# A two-helix minibinder on a response regulator receiver domain

A surface that mixes nonpolar side chains, charged groups and exposed loop backbone poses a problem of matching: a binder must cover the greasy parts without stranding the polar groups beside them. Here that surface belongs to a response regulator receiver domain-containing protein from Paracoccaceae, and the binder is a 65-residue protein with two helices. All structures are models, and every outcome is a prediction drawn from them, with nothing measured.

Target sequence: MGTLLEFSTKKVGIMHGVEPTSDMVSALICAQDGFYRTALESILKDRLYFQHIASVETLDQAVDHIAGADGRVNLALFDLDTRGLNNRNAIQALREGFPSMLVVLIASSQSRQAMVGALEAGAHGFLNRDLGVSGFVEALHQIARGQIYVPPYLAYPDT

Starting binder: SNMTLEELIDRWYYLLEVQKRLVGLLVEAHKAGDEERAREVYDQLQEAKAETARVYAEIMRKKRQ

Co-folded model of the target and the binder:
């Protein structure tokens, strides 16, 4: 039996907000640590070739920038140490308000509870700050192609 | 089989939806404390991601002619 989901295959693609050939041009970084923001800007510019990179310190500033850009922000990176970002409702609201924007969370810990919360909120990835430049670039390439990045620590916490 | 570009794009969207469902199952397994299930679902997610990547590469190849 066909389902309603099957009848909406093209609409499901639109609801994903990702196209196979979509270019990643504009990014937003939300993090309180100035050195970390600078490092992320360099990675996005030099390794991922983003043309427009905005950096802000707070969630309120990030929301204002994203709303003002009117859908032009392709990728938003949020450091979970940012004040106000421990609220999964904020991530859900961003995903609902800007469905074509990729949302990636960054954390300094490997908390499985935090990873679960981010995934439930609809984040496209959860990256540990210790992943390294090459790992970060590789994860963002997957995400840019519509995939969801889940750290192996969620399933394989010990090895 | 030699899929058309449109069929490949439909397949790619389908695989992305499969990934979303597997992530949901992974979350549920973690909440239930079912570590074996979590590993099984995570491995299935990695398989789906690999297939998604293969389909993506074929889409790019067909667009280049």
């Amino acid at each position: 039996m066909g389902t309603l989901l099957e009848f909406s295959t093209k609409k499901v693609g639109i609801m994903h907000g990702v196209e196979p050939t979509s270019d990643m041009v504009s990014a937003l970084i939300c993090a309180q640590d100035g050195f970390y923001r600078t490092a992320l800007e360099s990675i996005l510019k030099d390794r991922l070739y983003f043309q427009h990179i905005a950096s802000v310190e707070t969630l309120d500033q990030a929301v204002d920038h994203i709303a003002g850009a009117d859908g032009r922000v392709n990728l938003a990176l949020f450091d979970l140490d940012t004040r106000g970002l421990n609220n999964r409702n904020a991530i859900q609201a961003l995903r609902e308000g800007f469905p074509s924007m990729l949302v990636v969370l960054i954390a300094s810990s490997q908390s499985r509870q935090a990873m679960v919360g981010a995934l439930e909120a609809g984040a496209h990835g959860f990256l540990n700050r210790d992943l390294g430049v090459s790992g970060f670039v590789e994860a963002l390439h997957q995400i840019a192609r519509g995939q969801i990045y889940v750290p192996p620590y969620l399933a394989y916490p010990d090895t | 089989s030699n899929m058309t570009l449109e069929e490949l794009i439909d397949r790619w969207y389908y695989l992305l939806e499969v990934q979303k469902r597997l992530v949901g199952l992974l979350v549920e397994a973690h909440k239930a404390g079912d570590e074996e299930r979590a590993r099984e679902v995570y491995d299935q997610l990695q398989e789906a991601k690999a297939e998604t990547a293969r389909v993506y590469a074929e889409i790019m190849r067909k667009k280049r002619q």

## The charged rim

K31R, near the end of binder helix 1, leaves predicted binding about the same. Both lysine and arginine form a salt bridge with the target's Glu120, although arginine also comes close to the like charge of target Arg88. Either cation appears to serve, and Lys31 stays.

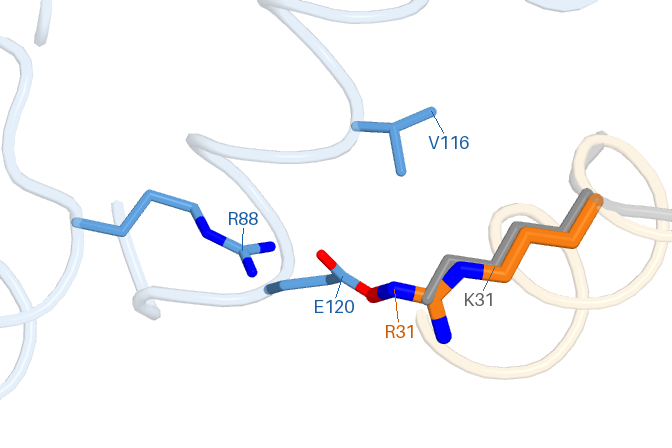
K31R beside target Arg88, Val116 and Glu120, with the old side chain gray, the new one orange and the target's residues blue. Dashes in these pictures mark polar contacts in a single prediction; some don't hold up in repeat predictions, and the text doesn't count them.

For E35Q, at the start of helix 2, the predicted effect is neutral. Glutamate pairs with the target's Arg112. Uncharged glutamine gives up that salt bridge, but hydrogen-bonds to the backbone of target Ala155 and rests against Pro157. The exchange seems roughly even, and the starting design remains the reference.

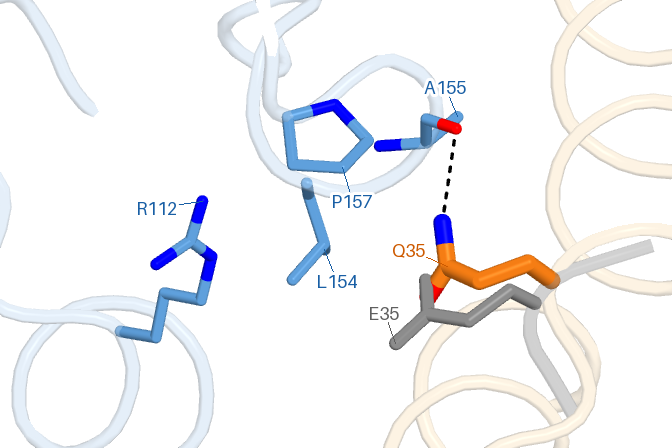
E35Q with target Arg112, Leu154, Ala155 and Pro157.

H30Y, late in helix 1, brings a predicted gain. Histidine lies against the target's Arg112, Val116 and Leu154 and hydrogen-bonds to the arginine. Tyrosine keeps the packing without the hydrogen bond, and its larger ring plausibly covers this partly nonpolar surface better. Elsewhere, binder Tyr42 gains a hydrogen bond to the backbone of target Val150, while the Glu35 salt bridge disappears. This variant becomes the best design so far.

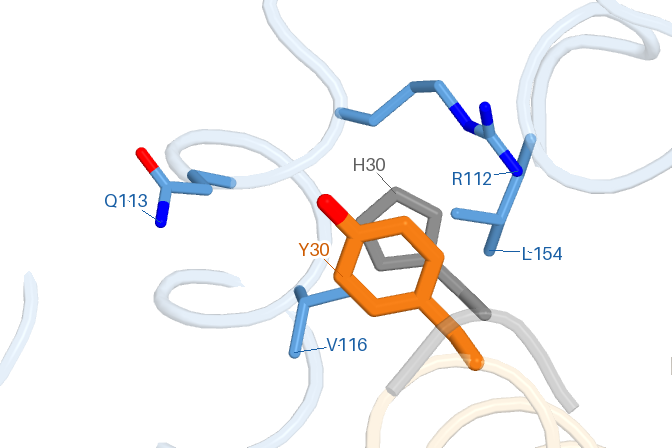
H30Y with target Arg112, Gln113, Val116 and Leu154.

## The middle of the helices

K20R, midway along helix 1, is predicted to strengthen binding. Lysine only grazes the target's Met15 and Ile148, whereas arginine packs against Gly122 and Ile148 and hydrogen-bonds to the backbone of Gly122 and Ala123. Its guanidinium group can donate to several carbonyl oxygens at once, which probably outweighs the nearby positive charge of target Arg95. Arg20 is carried forward with Tyr30.

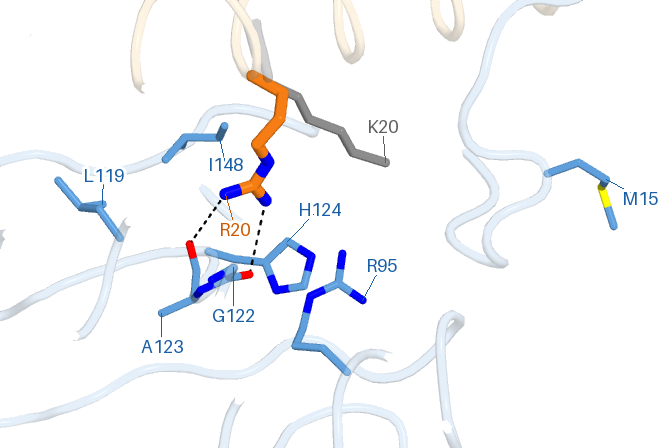
K20R with target Met15, Arg95, Leu119, Gly122, Ala123, His124 and Ile148.

With A50V in helix 2, the design is expected to be a weaker binder. Alanine just brushes the target's Gln147, and valine finds no lasting partner. The binder shifts: its Leu16 and Gln19 meet Gln147, but Trp12 loses its hold on target Arg145 and Gly146, and Gln19 its hydrogen bond to the Gly146 backbone. The added bulk apparently buys nothing, so Ala50 stays.

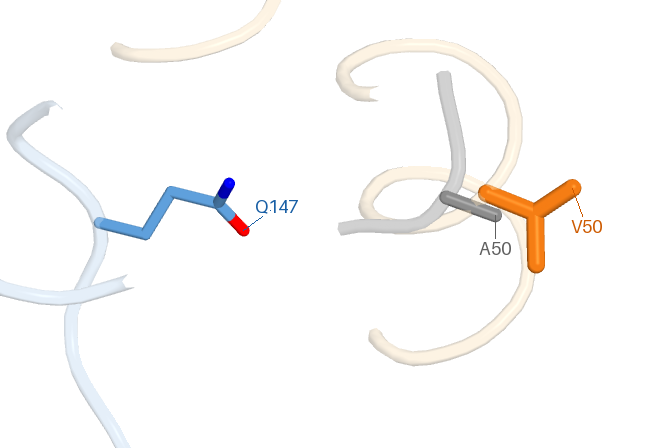
A50V with target Gln147.

V18F, in helix 1, gives a predicted loss. Phenylalanine turns a glancing contact with the target's Leu4 into real packing, yet the binder moves, with the same exchange of contacts around target Gly146 as in A50V. A peripheral hydrophobic contact seems poor compensation for that rearrangement, and the edit is dropped.

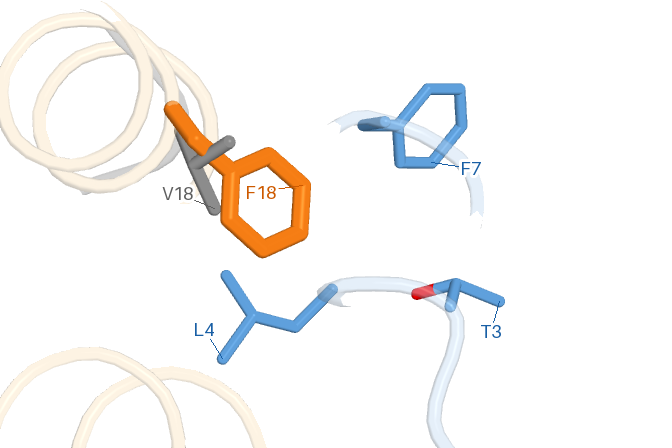
V18F with target Thr3, Leu4 and Phe7.

## The end near the target's Pro20 loop

The predicted effect of I59V, late in helix 2, is negative. Isoleucine rests on the ring of target Pro20, while valine, one carbon shorter, makes no steady contact. As the binder resettles, its Tyr13 and Leu16 reach Pro20, but Ile9 leaves it and Trp12 loses its hydrogen bond to the target's Arg145 backbone. Isoleucine's reach probably helps seat this end, and it is retained.

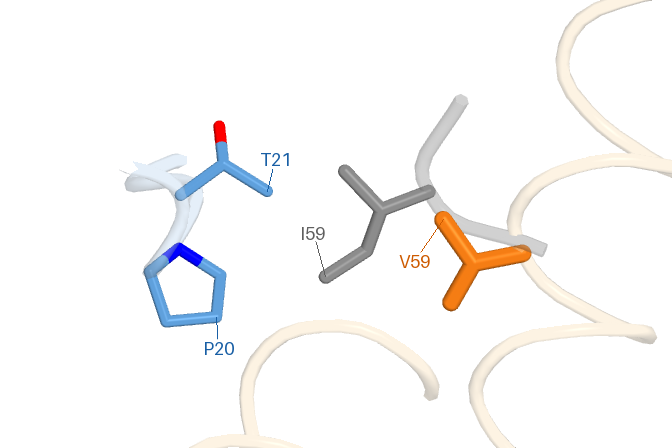
I59V with target Pro20 and Thr21.

D10T, early in helix 1, makes no appreciable difference to predicted binding. Aspartate scarcely reaches the target's Thr9, and threonine has no persistent contact. Removing a charge at so marginal a position appears to matter little, and the best design so far is unchanged.

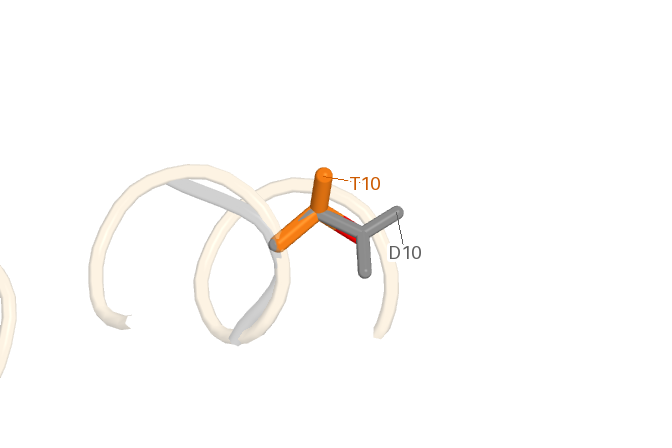
D10T, with the old binder laid onto the new pose and no target residue near enough to draw.

## The nonpolar patch

V27I, in helix 1, is predicted to weaken binding. Both side chains touch the target's Val116, Leu119 and Glu120, so the extra carbon finds no new partner. The binder is displaced, and Trp12 and Gln19 again lose contacts around target Gly146. Valine may already fill the available space, and it stays.

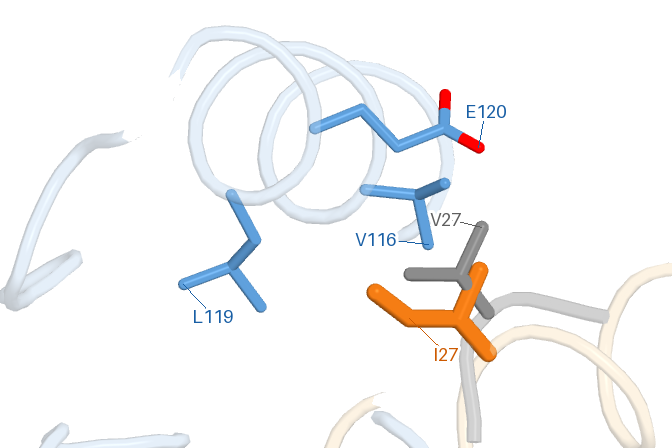
V27I with target Val116, Leu119 and Glu120.

A38F, early in helix 2, produces a large predicted loss. Alanine sits against the target's Ala155, and phenylalanine reaches Arg112 as well. The binder changes position and recovers the Glu35 salt bridge, but its Leu26 and Tyr30 both leave target Leu154, and Tyr42 loses its hydrogen bond to target Val150. The ring probably acts as a wedge where a methyl group permits close approach. The variant is set aside.

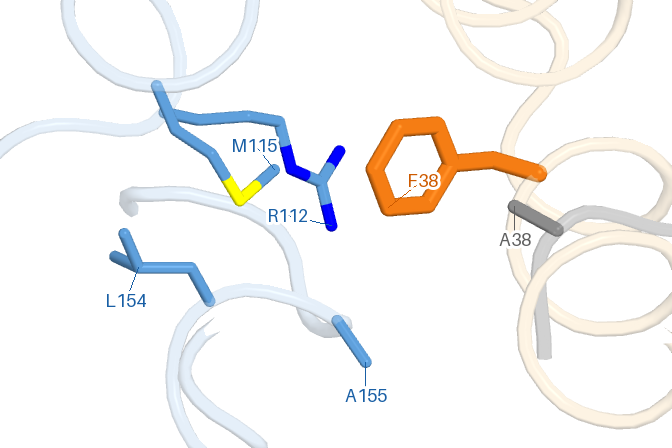
A38F with target Arg112, Met115, Leu154 and Ala155.

## Around the target's Gly146 loop

A50Y, in helix 2, is expected to make a weaker binder. Tyrosine, like valine before it, replaces alanine's faint touch on target Gln147 with no stable contact. This time the binder holds its position, so the contacts do not explain the result. Alanine's strong preference for helices could account for both outcomes, and it is kept.

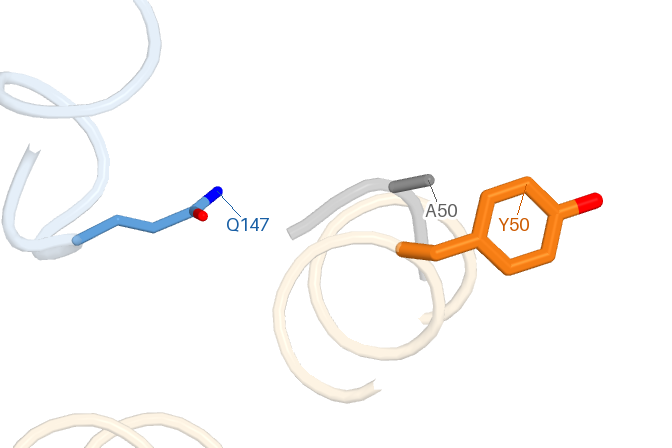
A50Y with target Gln147.

For Q19Y, in the middle of helix 1, the predicted effect is strongly negative. Glutamine's amide hydrogen-bonds to the backbone of both Gly146 and Ile148 on the target. Tyrosine keeps the Ile148 contacts, bonds to Gln142 and packs against Gln147, but gives up the Gly146 bond. The binder shifts, pulling Trp12 off target Gly146 and costing Arg20 its packing on target Gly122. A slim amide seems to fit this loop far better than a rigid ring, so Gln19 remains.

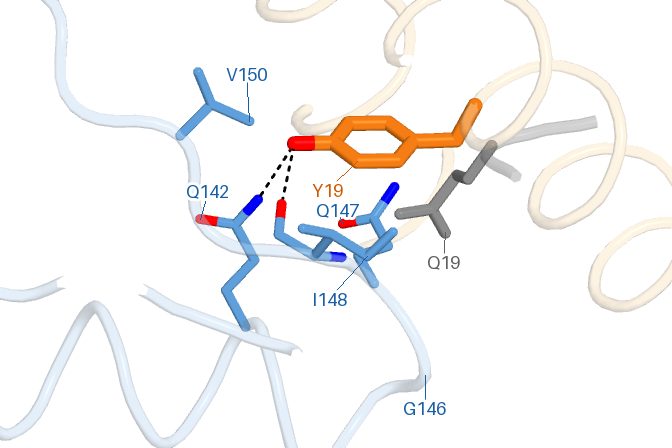
Q19Y with target Gln142, Gly146, Gln147, Ile148 and Val150.

L16K, a turn earlier in helix 1, yields a predicted gain. Leucine and lysine both lie against the target's Gly146, so the local contact does not explain it, although lysine may suit a polar edge by offering a hydrocarbon stem with a water-friendly tip. The visible changes lie elsewhere. Binder Tyr13 and Tyr56 gain hydrogen bonds to the backbone of target His16 and Thr21, respectively, and binder Lys63 forms a salt bridge with target Glu19, while Trp12 and Lys63 give up some packing. Lys16 joins Arg20 and Tyr30 in the best design so far.

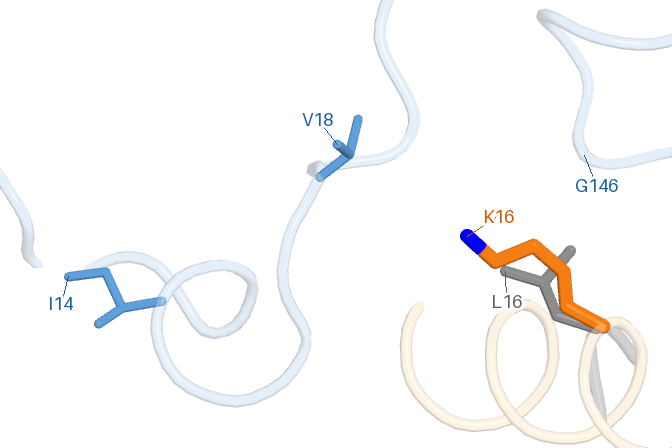
L16K with target Ile14, Val18 and Gly146.

## The outer edge of helix 1

D10N leaves the binding prediction essentially level. Asparagine packs against the target's Val12, which aspartate only skims, but the new hydrogen bonds from binder Tyr13 and Tyr56 lapse. As with threonine, there seems to be little at stake in this side chain, and Asp10 is retained.

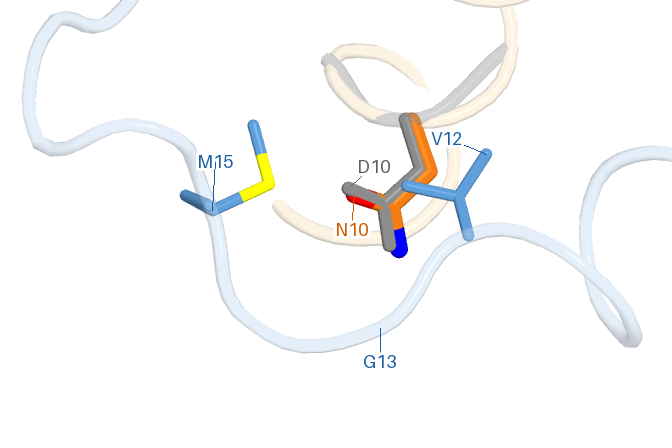
D10N, with the old binder laid onto the new pose, near target Val12, Gly13 and Met15.

## Helix 2 over the target's Val150

L45S is predicted to weaken binding. Leucine covers the target's Val150, while small, polar serine makes no steady contact. Binder Ala38 also loses its packing on target Ala155, and binder Lys49 its hydrogen bond to the target's Ile148 backbone. Uncovering a nonpolar side chain is the likely cost, and Leu45 stays.

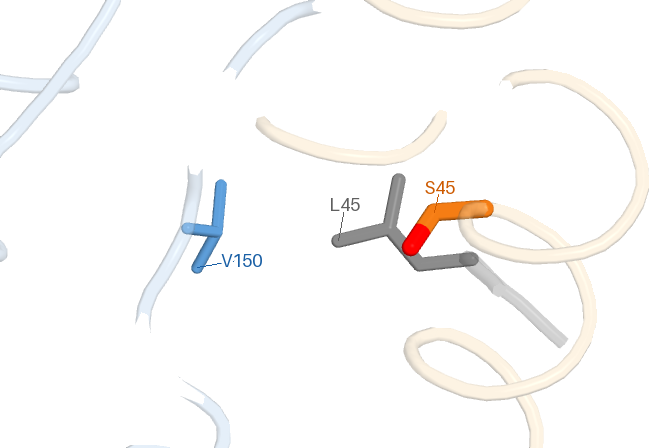
L45S with target Val150.

Y42M, one turn away, leads to a predicted loss. Tyrosine spans the target's Val150, Pro152, Ala155 and Tyr156 and hydrogen-bonds to the Val150 backbone. Methionine keeps only the packing on Val150 and Ala155, and binder Leu26 also slips off target Leu154. A flexible nonpolar chain seems unable to replace both a broad ring and its hydroxyl, so the edit is not adopted.

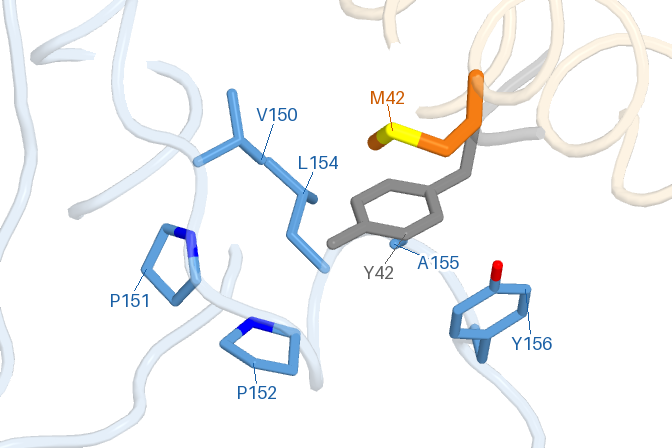
Y42M with target Val150, Pro151, Pro152, Leu154, Ala155 and Tyr156.

## The assembled interface

The best design overall carries H30Y, K20R and L16K. It shows a large predicted gain over the start, and its interface is modeled with confidence.

Final binder: SNMTLEELIDRWYYLKEVQRRLVGLLVEAYKAGDEERAREVYDQLQEAKAETARVYAEIMRKKRQ

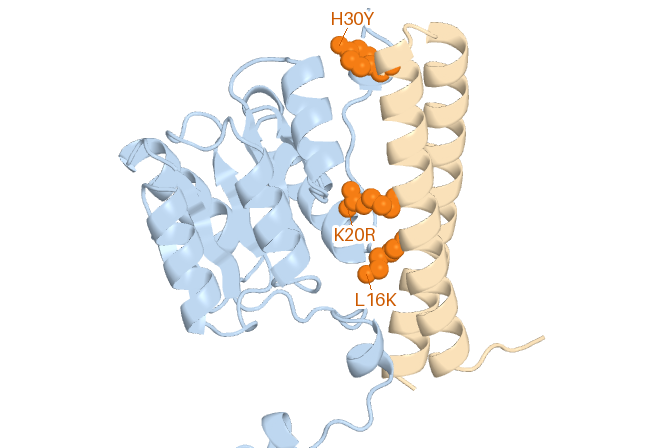
The whole final complex, with the target pale blue, the binder pale orange and the side chains that differ from the start as orange spheres.

## What this target wants from a binder

The predictions favor close-fitting cover for the target's nonpolar patch: binder Tyr30 over Val116 and Leu154, Val27 against Leu119, Leu45 on Val150, and Tyr42 across the stretch from Val150 to Tyr156, with a small Ala38 opposite Ala155. At the other end, binder position 59 benefits from isoleucine's reach to target Pro20.

Along the target's exposed backbone, they favor hydrogen-bonding side chains of the right shape: binder Gln19 for Gly146 and Ile148, and Arg20 for Gly122 and Ala123. Binder Trp12 and Tyr13 also bond to backbone in the final model, though neither was varied. Lysine is preferred to leucine at binder position 16, for reasons that remain uncertain. Position 31 accepts either lysine or arginine opposite target Glu120, and positions 10 and 35 tolerate the polar replacements tried.

The models argue against added bulk at binder positions 18, 19, 27, 38 and 50, and against trimming the side chains at 42, 45 and 59. Above all, they favor edits that preserve the binder's seating: every variant that moves it is expected to bind more weakly, even when the new side chain makes additional contacts.